The target is the gammaproteobacterial FAD assembly factor SdhE.

Target sequence: MRELDRLLERWLEQGWRASPTDEREAFLRLLDSEDDRLWKWFLGHERSDDPQVDALVQRIRSLPH

Starting antibody Fv, numbered sequentially along each chain: VH: QVQLVQSGAEVKKPGASVKVSCKASGYTSTLVQINWMRQAPGQGLEWMGWIFFGIGVTKYADKFQGRVTFTLDTSISTAYMELSRLRSDDTAVYYCARRVLFDPPYFAYWGQGTLVTVSS VL: DVVMTQSPLSLPVTLGQPASISCRSSQSLLYSDGNNYLHWYLQKPGQSPQLLIYKASNRFSGVPDRFSGSGSGTDFTLKISRVEAEDVGVYYCMQSFENPRTFGQGTKLEIK

Predicted starting complex, target first:
């Protein structure tokens, strides 16, 4: 959890402002998602059924430390 | 100790606006949603939407779109809900509840509620 | 919107006896991960709601083991094995499967 918190916080600081409209809208749908789904997606145990949310999750997961 | 402390009861006339505060103590995380619910007298609970701390993005339930505004003051860890053009059927107790991303129990912590009475 | 229907709406119970509350949803709350996104709350007189059970069957921290949740899909049950005086209040189910989040209409539990 703590590593996932830092990863998402980093994207909010660095990536959010540069994100295209589609990606920002996918983030709002991500924020509506259940926490169990969120951590399974970010740990790579499951993929989102929503292609735009899935693409966003993969982009966030790929951010350098 | 996580606590959500809300502002006091309000009495308003139809057509007015009300602003309810919700102060969260014991944390300053940017991965927090403050959700707002209301409960009319003798009725059940109704979700109004949320505001996401840090970047201040909001989601409003369709029913309240155009009448409700959520705002933040992050310096004092406080969220606000403003409901405009009040009607008598807006009389309710308004609650805030915390959700933290990656933390599974939804709405484990609630504010004490704020009674808003709208009467002519 | 997902409609949550509780029964009974009023539940008088003798102290020490079991109680059972039903919640039915207008669509399945079972997600592909195997979880049911259905939660139970108790609102004691004059208080805000407090979480009892999350994801159908998981007791929240500090909730007595006389409370249990079961069910899947569209049909869910909250059980109290032995009702105590402190259990008086209104019980709500809530779904977090989709927006808007919706609650059942409530079940008022009273000691008779």
């Amino acid at each position: 959890m703590r590593e996932l918190d830092r990863l998402l916080e980093r994207w909010l600081e660095q990536g959010w402002r540069a994100s295209p409209t589609d990606e920002r809208e996918a983030f709002l749908r991500l924020l509506d998602s259940e926490d169990d789904r969120l951590w399974k997606w970010f740990l790579g145990h499951e993929r989102s059924d929503d292609p735009q949310v899935d693409a966003l999750v993969q982009r966030i997961r790929s951010l350098p430390h | 100790q996580v606590q959500l402390v809300q502002s006091g009861a309000e009495v308003k006339k139809p057509g007015a606006s009300v602003k309810v505060s919700c102060k969260a103590s014991g944390y300053t995380s940017t991965l927090v949603q403050i959700n707002w619910m209301r409960q009319a007298p003798g009725q059940g609970l109704e979700w109004m939407g949320w505001i996401f701390f840090g970047i201040g993005v909001t989601k409003y339930a369709d029913k309240f779109q155009g009448r409700v505004t959520f705002t933040l003051d992050t310096s004092i860890s406080t969220a606000y809900m403003e409901l405009s053009r009040l009607r008598s059927d807006d009389t309710a107790v308004y609650y805030c509840a915390r959700r933290v991303l990656f933390d599974p129990p939804y709405f484990a912590y609630w504010g004490q509620g704020t009674l808003v009475t709208v009467s002519s | 919107d997902v409609v949550m229907t509780q029964s009974p709406l009023s539940l008088p119970v003798t102290l020490g006896q079991p109680a059972s509350i039903s919640c039915r949803s207008s669509q399945s709350l079972l997600y592909s991960d195997g979880n049911n996104y259905l939660h139970w709350y108790l609102q004691k007189p004059g208080q805000s709601p407090q979480l009892l059970i999350y994801k159908a069957s998981n007791r929240f921290s500090g909730v007595p083991d006389r409370f249990s949740g079961s069910g899947s899909g569209t049909d869910f049950t909250l059980k109290i094995s032995r009702v105590e005086a402190e259990d008086v209040g209104v019980y709500y189910c809530m779904q977090s499967f989709e927006n808007p989040r919706t609650f059942g209409q409530g079940t008022k539990l009273e000691i008779k």

Nothing here is measured; every structure and every effect on binding is a prediction.

Round 1 tries heavy-chain Q33D, in CDR-H1, where the glutamine hydrogen-bonds to the backbone of target L31. Taken alone, the variant is predicted to bind less tightly than the starting design, which remains the incumbent, the best so far. No reliable pose emerges, but a carboxylate is probably a poor neighbor for a leucine in an already acidic stretch of the target.

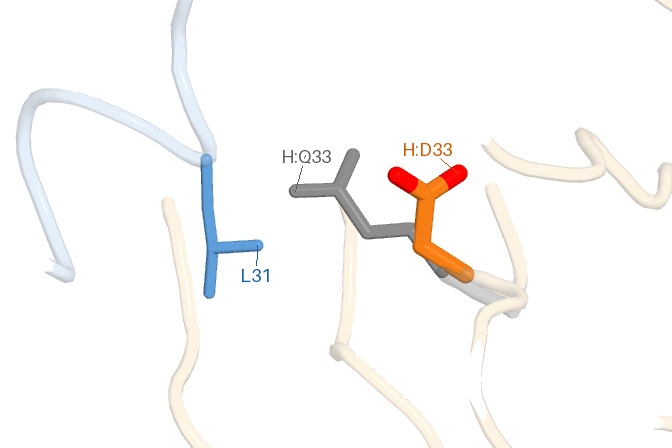
Heavy-chain Q33D beside target L31, with the old side chain in gray, the new one in orange and the target in blue. Each close-up shows one of several predicted models, with close polar atoms joined by dashes; the description keeps to bonds found in a majority of the models.

Round 2 pairs heavy-chain W50V and P104E. In CDR-H2, W50 lies against target L31 and D32 and hydrogen-bonds to the latter, while P104 in CDR-H3 only grazes target D35. The predicted effect on binding is severely detrimental. The variant cannot be placed with confidence; losing the broad indole and adding an acid near D35 could both contribute.

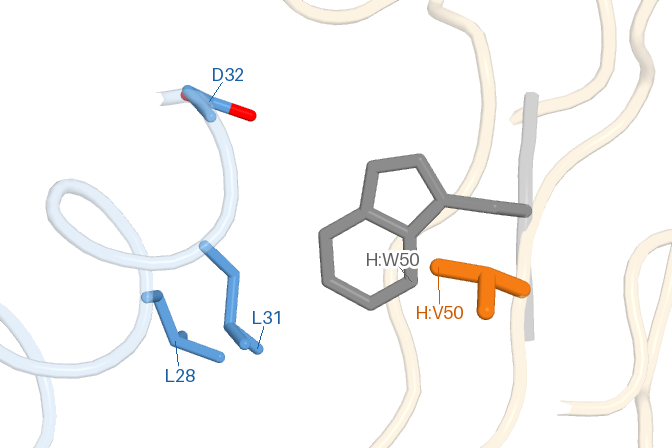
Heavy-chain W50V with target L28, L31 and D32.

Round 3 makes light-chain Y31W and R101G. Y31 in CDR-L1 rests on target R37, and R101 in CDR-L3 hydrogen-bonds to the backbone of target D32. With this pair, the modelled association seems to deteriorate. The new pose is uncertain, though glycine cannot replace the arginine's side-chain bond and tryptophan may crowd its site.

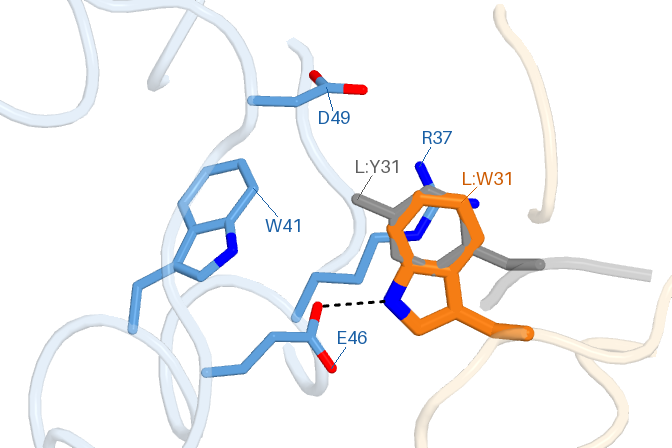
Light-chain Y31W with target R37, W41, E46 and D49.

Round 4 tries heavy-chain I55T, in CDR-H2, where the isoleucine touches target L12, W16 and F27. The replacement boosts predicted affinity and is carried forward. Threonine keeps only the W16 contact; elsewhere, heavy-chain T30 loses its hydrogen bond to target E9, and heavy-chain F102 leaves target M1. These losses do not explain the gain, although a smaller, more polar residue may suit the rim of this hydrophobic patch.

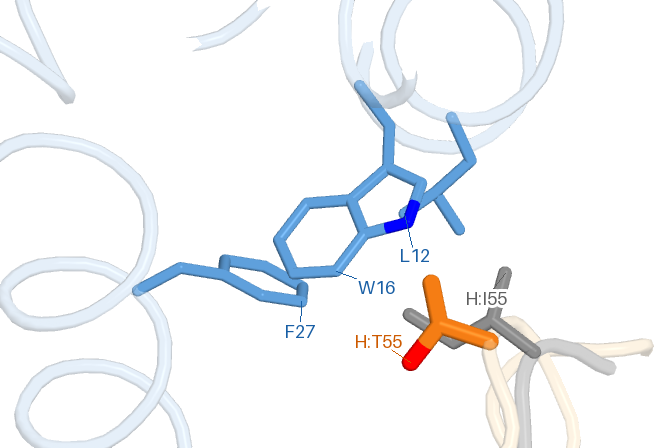
Heavy-chain I55T with target L12, W16 and F27.

Round 5 combines light-chain Y31L and N35G, both in CDR-L1. In the incumbent, Y31 leans on target R37 and hydrogen-bonds to it, and N35 bonds to target D36. On this prediction, the pair would make binding weaker. Leucine touches target E34 and R37 without bonding, and glycine makes no lasting contact. The salt bridge from light-chain D33 to target K40 also goes, as does the backbone bond from heavy-chain F102 to target D35. The thinner polar network is a plausible cause, though neither replacement can be singled out.

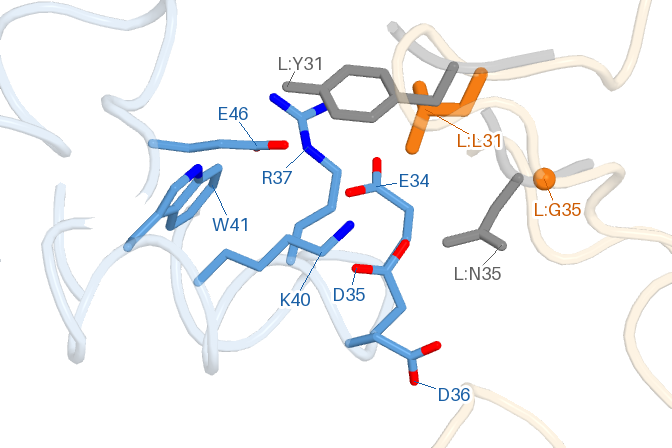
Light-chain Y31L and N35G with target residues including E34, D36, R37 and K40.

Round 6 brings heavy-chain F102I and light-chain Y37F. F102, in CDR-H3, nestles among target L4, L8, L38, W39 and F42, and Y37, in CDR-L1, lies against target E34. Taken together, these replacements are predicted to leave the variant binding far less tightly than the incumbent. There is no trustworthy pose to inspect. Isoleucine may fill the hydrophobic pocket poorly, but the missing tyrosine hydroxyl could matter too.

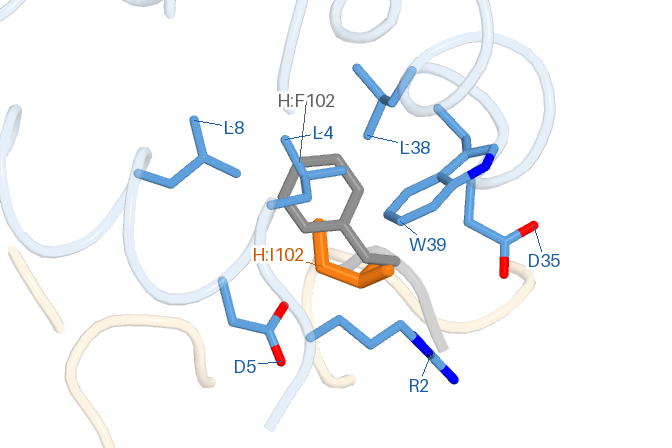
Heavy-chain F102I with target residues including L4, L8, L38 and W39.

Round 7 makes light-chain Y37L and R101Y, changing the tyrosine against target E34 and the arginine bonded to the backbone of target D32. The computed effect on binding is strongly detrimental. Again the pose is unresolved. Removing a positive charge beside this acidic stretch is one likely cost, and losing the ring against E34 is another.

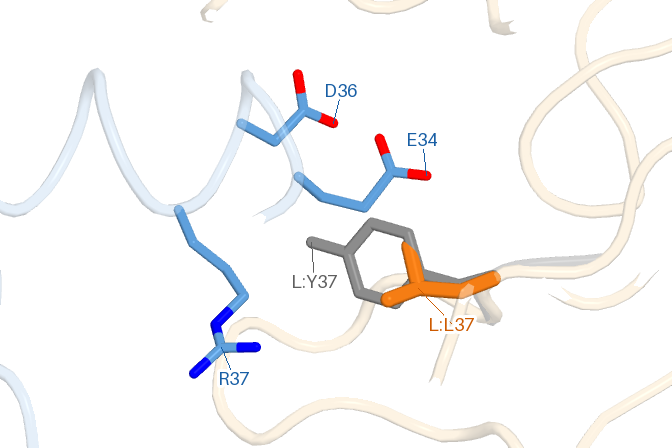
Light-chain Y37L, overlaid on the earlier design's pose, with target E34, D36 and R37.

Round 8 couples heavy-chain L31H with light-chain H39K. The CDR-H1 leucine sits on target D5, L8 and E9, along one face of a helix, while the CDR-L1 histidine just brushes target E34. With both replacements, the predicted association seems to improve, and the variant becomes the incumbent. The new histidine keeps the leucine's packing and hydrogen-bonds to D5 and E9. The lysine forms a salt bridge with target D35, which heavy-chain Y106 now also engages. Both offer partners to target acids, so this round alone cannot assign the credit.

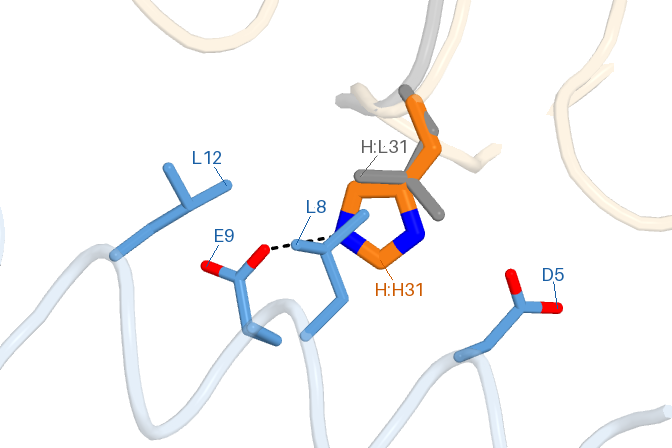
Heavy-chain L31H with target D5, L8, E9 and L12.

Round 9 tries heavy-chain F102N with light-chain F97N. F102 occupies its hydrophobic pocket and now also touches target D5; F97, in CDR-L3, scarcely reaches target E34. The double replacement compromises predicted affinity. Heavy-chain N102 hydrogen-bonds to D5 but packs only against target L4 and W39, while light-chain N97 bonds to target R37. The new polar contacts probably fail to repay the packing lost at target L8, L38 and F42.

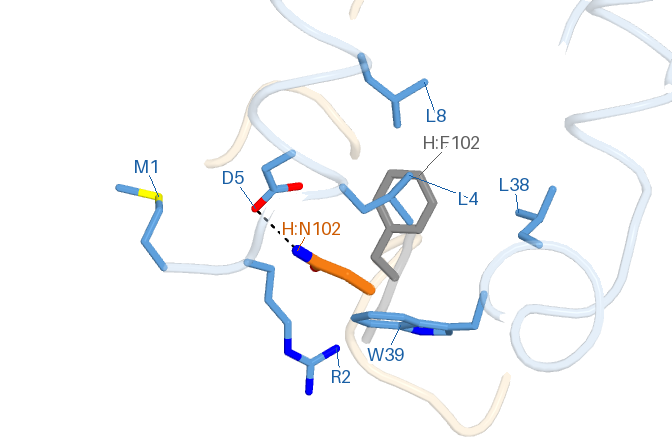
Heavy-chain F102N with target residues including L4, D5, L8, L38 and W39.

Round 10 makes heavy-chain Q33Y, at the glutamine bonded to the backbone of target L31. On this prediction, the replacement would make binding weaker. Tyrosine keeps the bond and adds packing against that leucine, but heavy-chain L101 trades target L31 for target L8. The large ring may be displacing a useful neighbor.

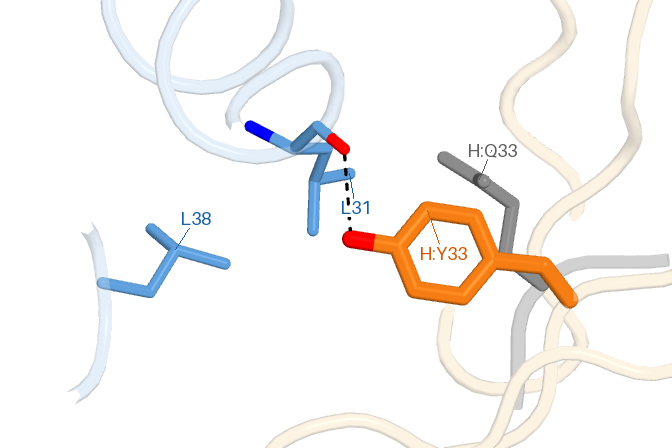
Heavy-chain Q33Y with target L31 and L38.

Round 11 tries heavy-chain H31F, where histidine covers target D5, L8 and E9 and bonds to both acids. Taken alone, the variant is expected to bind less tightly than the incumbent. Phenylalanine touches the same residues without hydrogen bonds, and heavy-chain Y106 loses its bond to the backbone of target D35. A bulky, rigid nonpolar ring may fit awkwardly between the carboxylates.

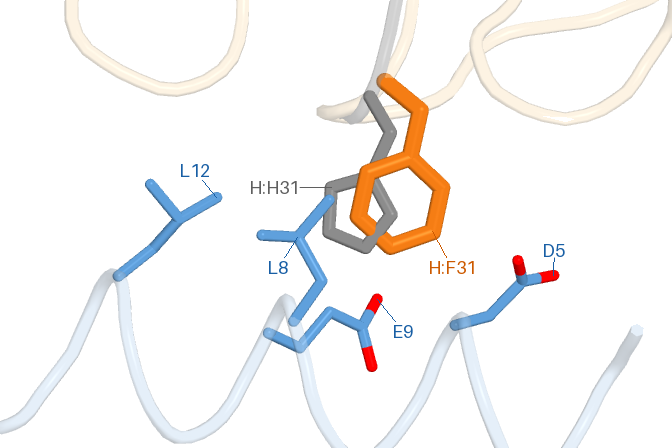
Heavy-chain H31F with target D5, L8, E9 and L12.

Round 12 makes heavy-chain F52I, in CDR-H2, where the ring meets target F27 and L31. The predicted effect on binding is sharply detrimental. Isoleucine reaches only L31, and heavy-chain T55 shifts from target W16 to target L12. Hydrophobicity alone appears insufficient here; the site probably needs the reach and flat face of an aromatic ring against F27.

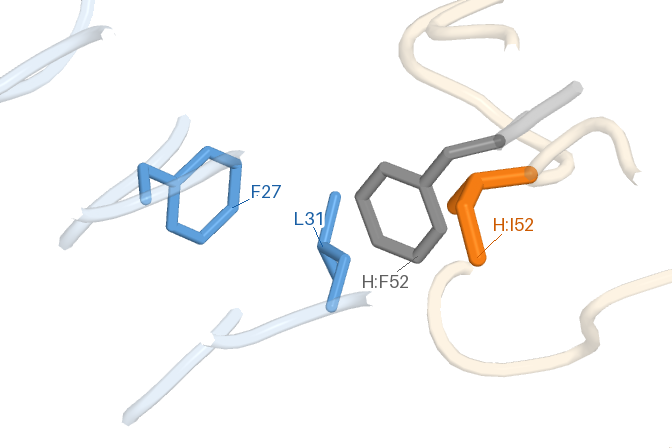
Heavy-chain F52I with target F27 and L31.

Round 13 tries light-chain F97H, at the phenylalanine that skims target E34. With this replacement, the modelled association seems to hold, and the incumbent stays. The histidine's backbone bonds to target R37, and heavy-chain F52 picks up target L12. Neither ring at light-chain position 97 does much at the interface, which may explain the tolerance.

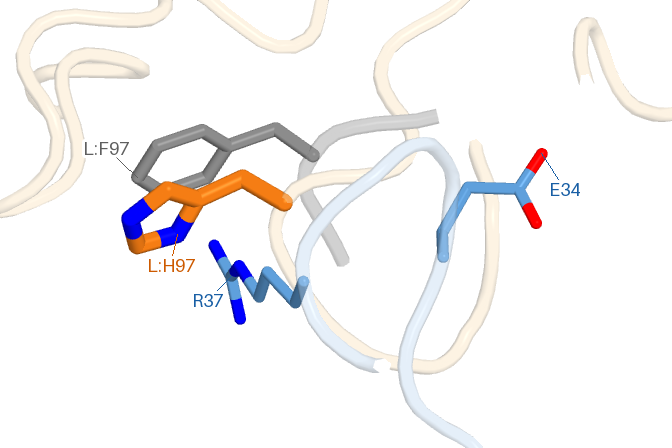
Light-chain F97H with target E34 and R37.

Round 14 combines heavy-chain W50I and light-chain N35R. W50 still covers target L31 and D32 and bonds to D32, whereas N35 now only brushes target D36 and K40. The pair badly compromises predicted affinity, and no dependable pose results. Both variants lacking W50 fare very poorly, which casts suspicion on the lost indole, although each carries a second replacement.

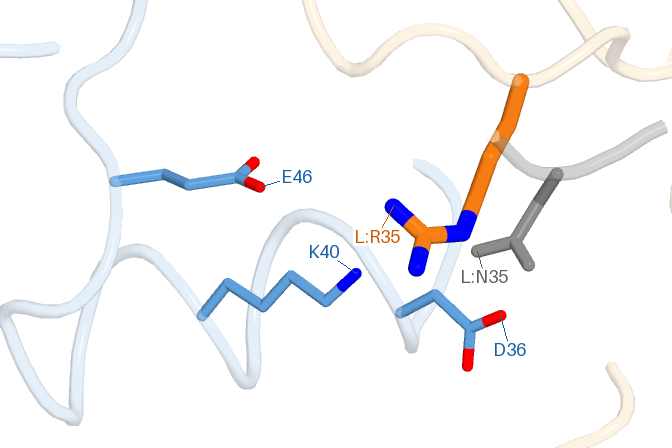
Light-chain N35R with target D36, K40 and E46.

Round 15 makes heavy-chain H31L, returning to leucine where histidine packs against target D5, L8 and E9 and bonds to the acids. On this prediction, the replacement would make binding stronger, and it joins the incumbent. Leucine keeps the packing without those bonds, while heavy-chain W50 gains target L28 and heavy-chain F52 regains target L12. Fit seems to count for more than hydrogen bonding here, perhaps because water serves those acids equally well. The design now differs from the round 4 incumbent only by light-chain H39K, so the lysine appears responsible for the gain in round 8.

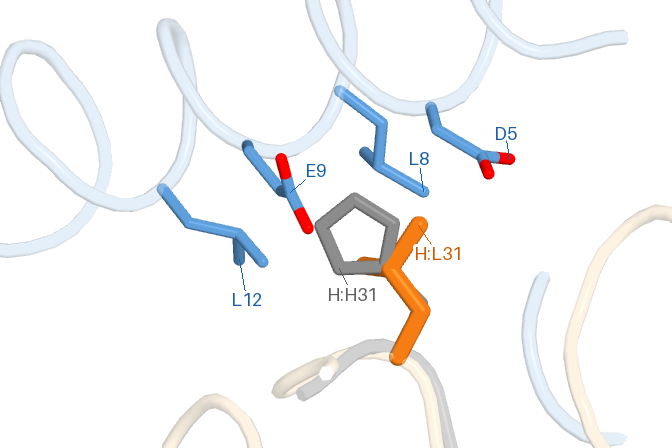
Heavy-chain H31L with target D5, L8, E9 and L12.

Round 16 tries heavy-chain Q33L, again at the glutamine bonded to the backbone of target L31. Taken alone, the variant is predicted to bind about as tightly as the incumbent, which is retained. Leucine exchanges the bond for packing on the same residue; heavy-chain W50 leaves target L28, and heavy-chain K59 loses its salt bridge to target D32. Set beside aspartate and tyrosine, this suggests that moderate size and lack of charge matter more than the bond itself.

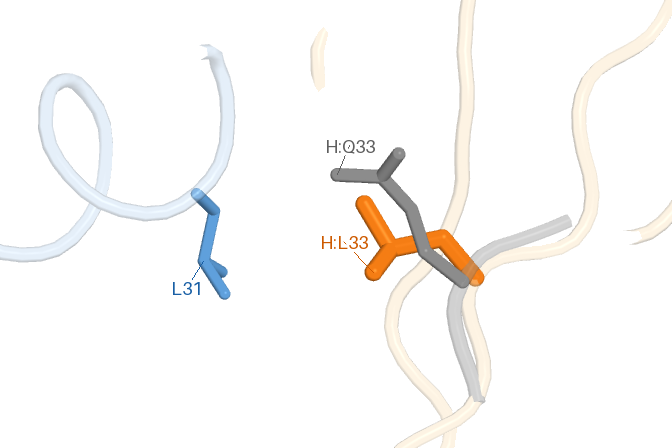
Heavy-chain Q33L beside target L31.

Round 17 pairs heavy-chain V100Q with light-chain D33K. V100, in CDR-H3, grazes target D35, and D33, in CDR-L1, forms a salt bridge with target K40. The predicted effect on binding is favorable, and both replacements are kept. Glutamine is as marginal a contact as valine, and lysine finds no steady partner, but light-chain Y37 now packs against target D36 and hydrogen-bonds to it. That contact, or a more positive loop facing an acidic surface, may outweigh the lost bridge; the two contributions cannot be separated.

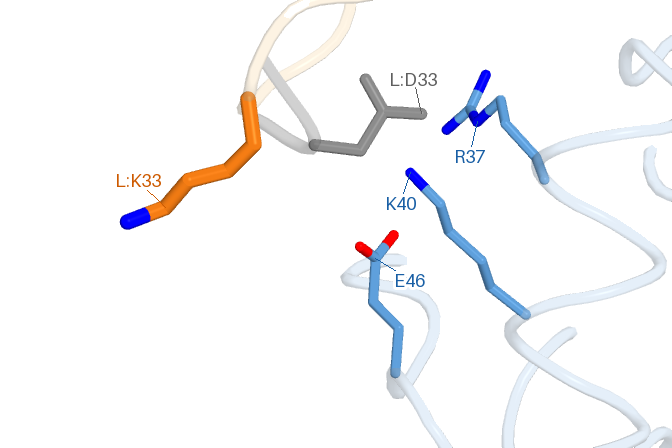
Light-chain D33K with target R37, K40 and E46.

The best design overall is that of round 17, carrying heavy-chain I55T and V100Q with light-chain D33K and H39K. It is predicted to bind far better than the start, with moderate confidence in the modelled interface.

Final sequence: VH: QVQLVQSGAEVKKPGASVKVSCKASGYTSTLVQINWMRQAPGQGLEWMGWIFFGTGVTKYADKFQGRVTFTLDTSISTAYMELSRLRSDDTAVYYCARRQLFDPPYFAYWGQGTLVTVSS VL: DVVMTQSPLSLPVTLGQPASISCRSSQSLLYSKGNNYLKWYLQKPGQSPQLLIYKASNRFSGVPDRFSGSGSGTDFTLKISRVEAEDVGVYYCMQSFENPRTFGQGTKLEIK

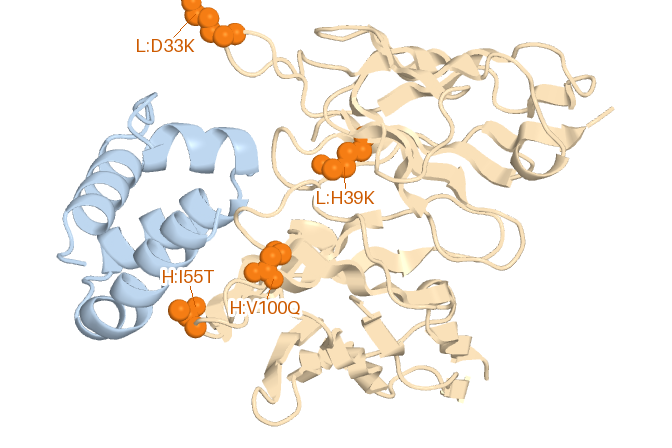
The whole final complex, with the target in pale blue, the binder in pale orange and side chains that differ from the start as orange spheres.

Against SdhE, the predictions favor an aromatic core supplied by the heavy chain: F52 against target F27 and L31, W50 over target L28, L31 and D32, and F102 among target L4, L8, L38, W39 and F42. Every variant with a smaller side chain at these positions fares worse, though only F52 is tested alone. Around that core, they favor modest, uncharged heavy-chain residues: leucine at 31, glutamine or leucine at 33, and threonine at 55.

Along the acidic stretch from target D32 to D36, they favor positive charges and hydrogen-bond donors. Light-chain K39, which finally pairs with target E34, has the clearest support; heavy-chain K59 and R99 and light-chain N35, Y37 and R101 also serve this stretch in the model, with light-chain Y31 holding the adjacent target R37. The things to avoid, on these predictions, are trimming the aromatic core, putting a ring at heavy-chain 31 or 33, and adding acids or stripping donors near the target's acidic stretch.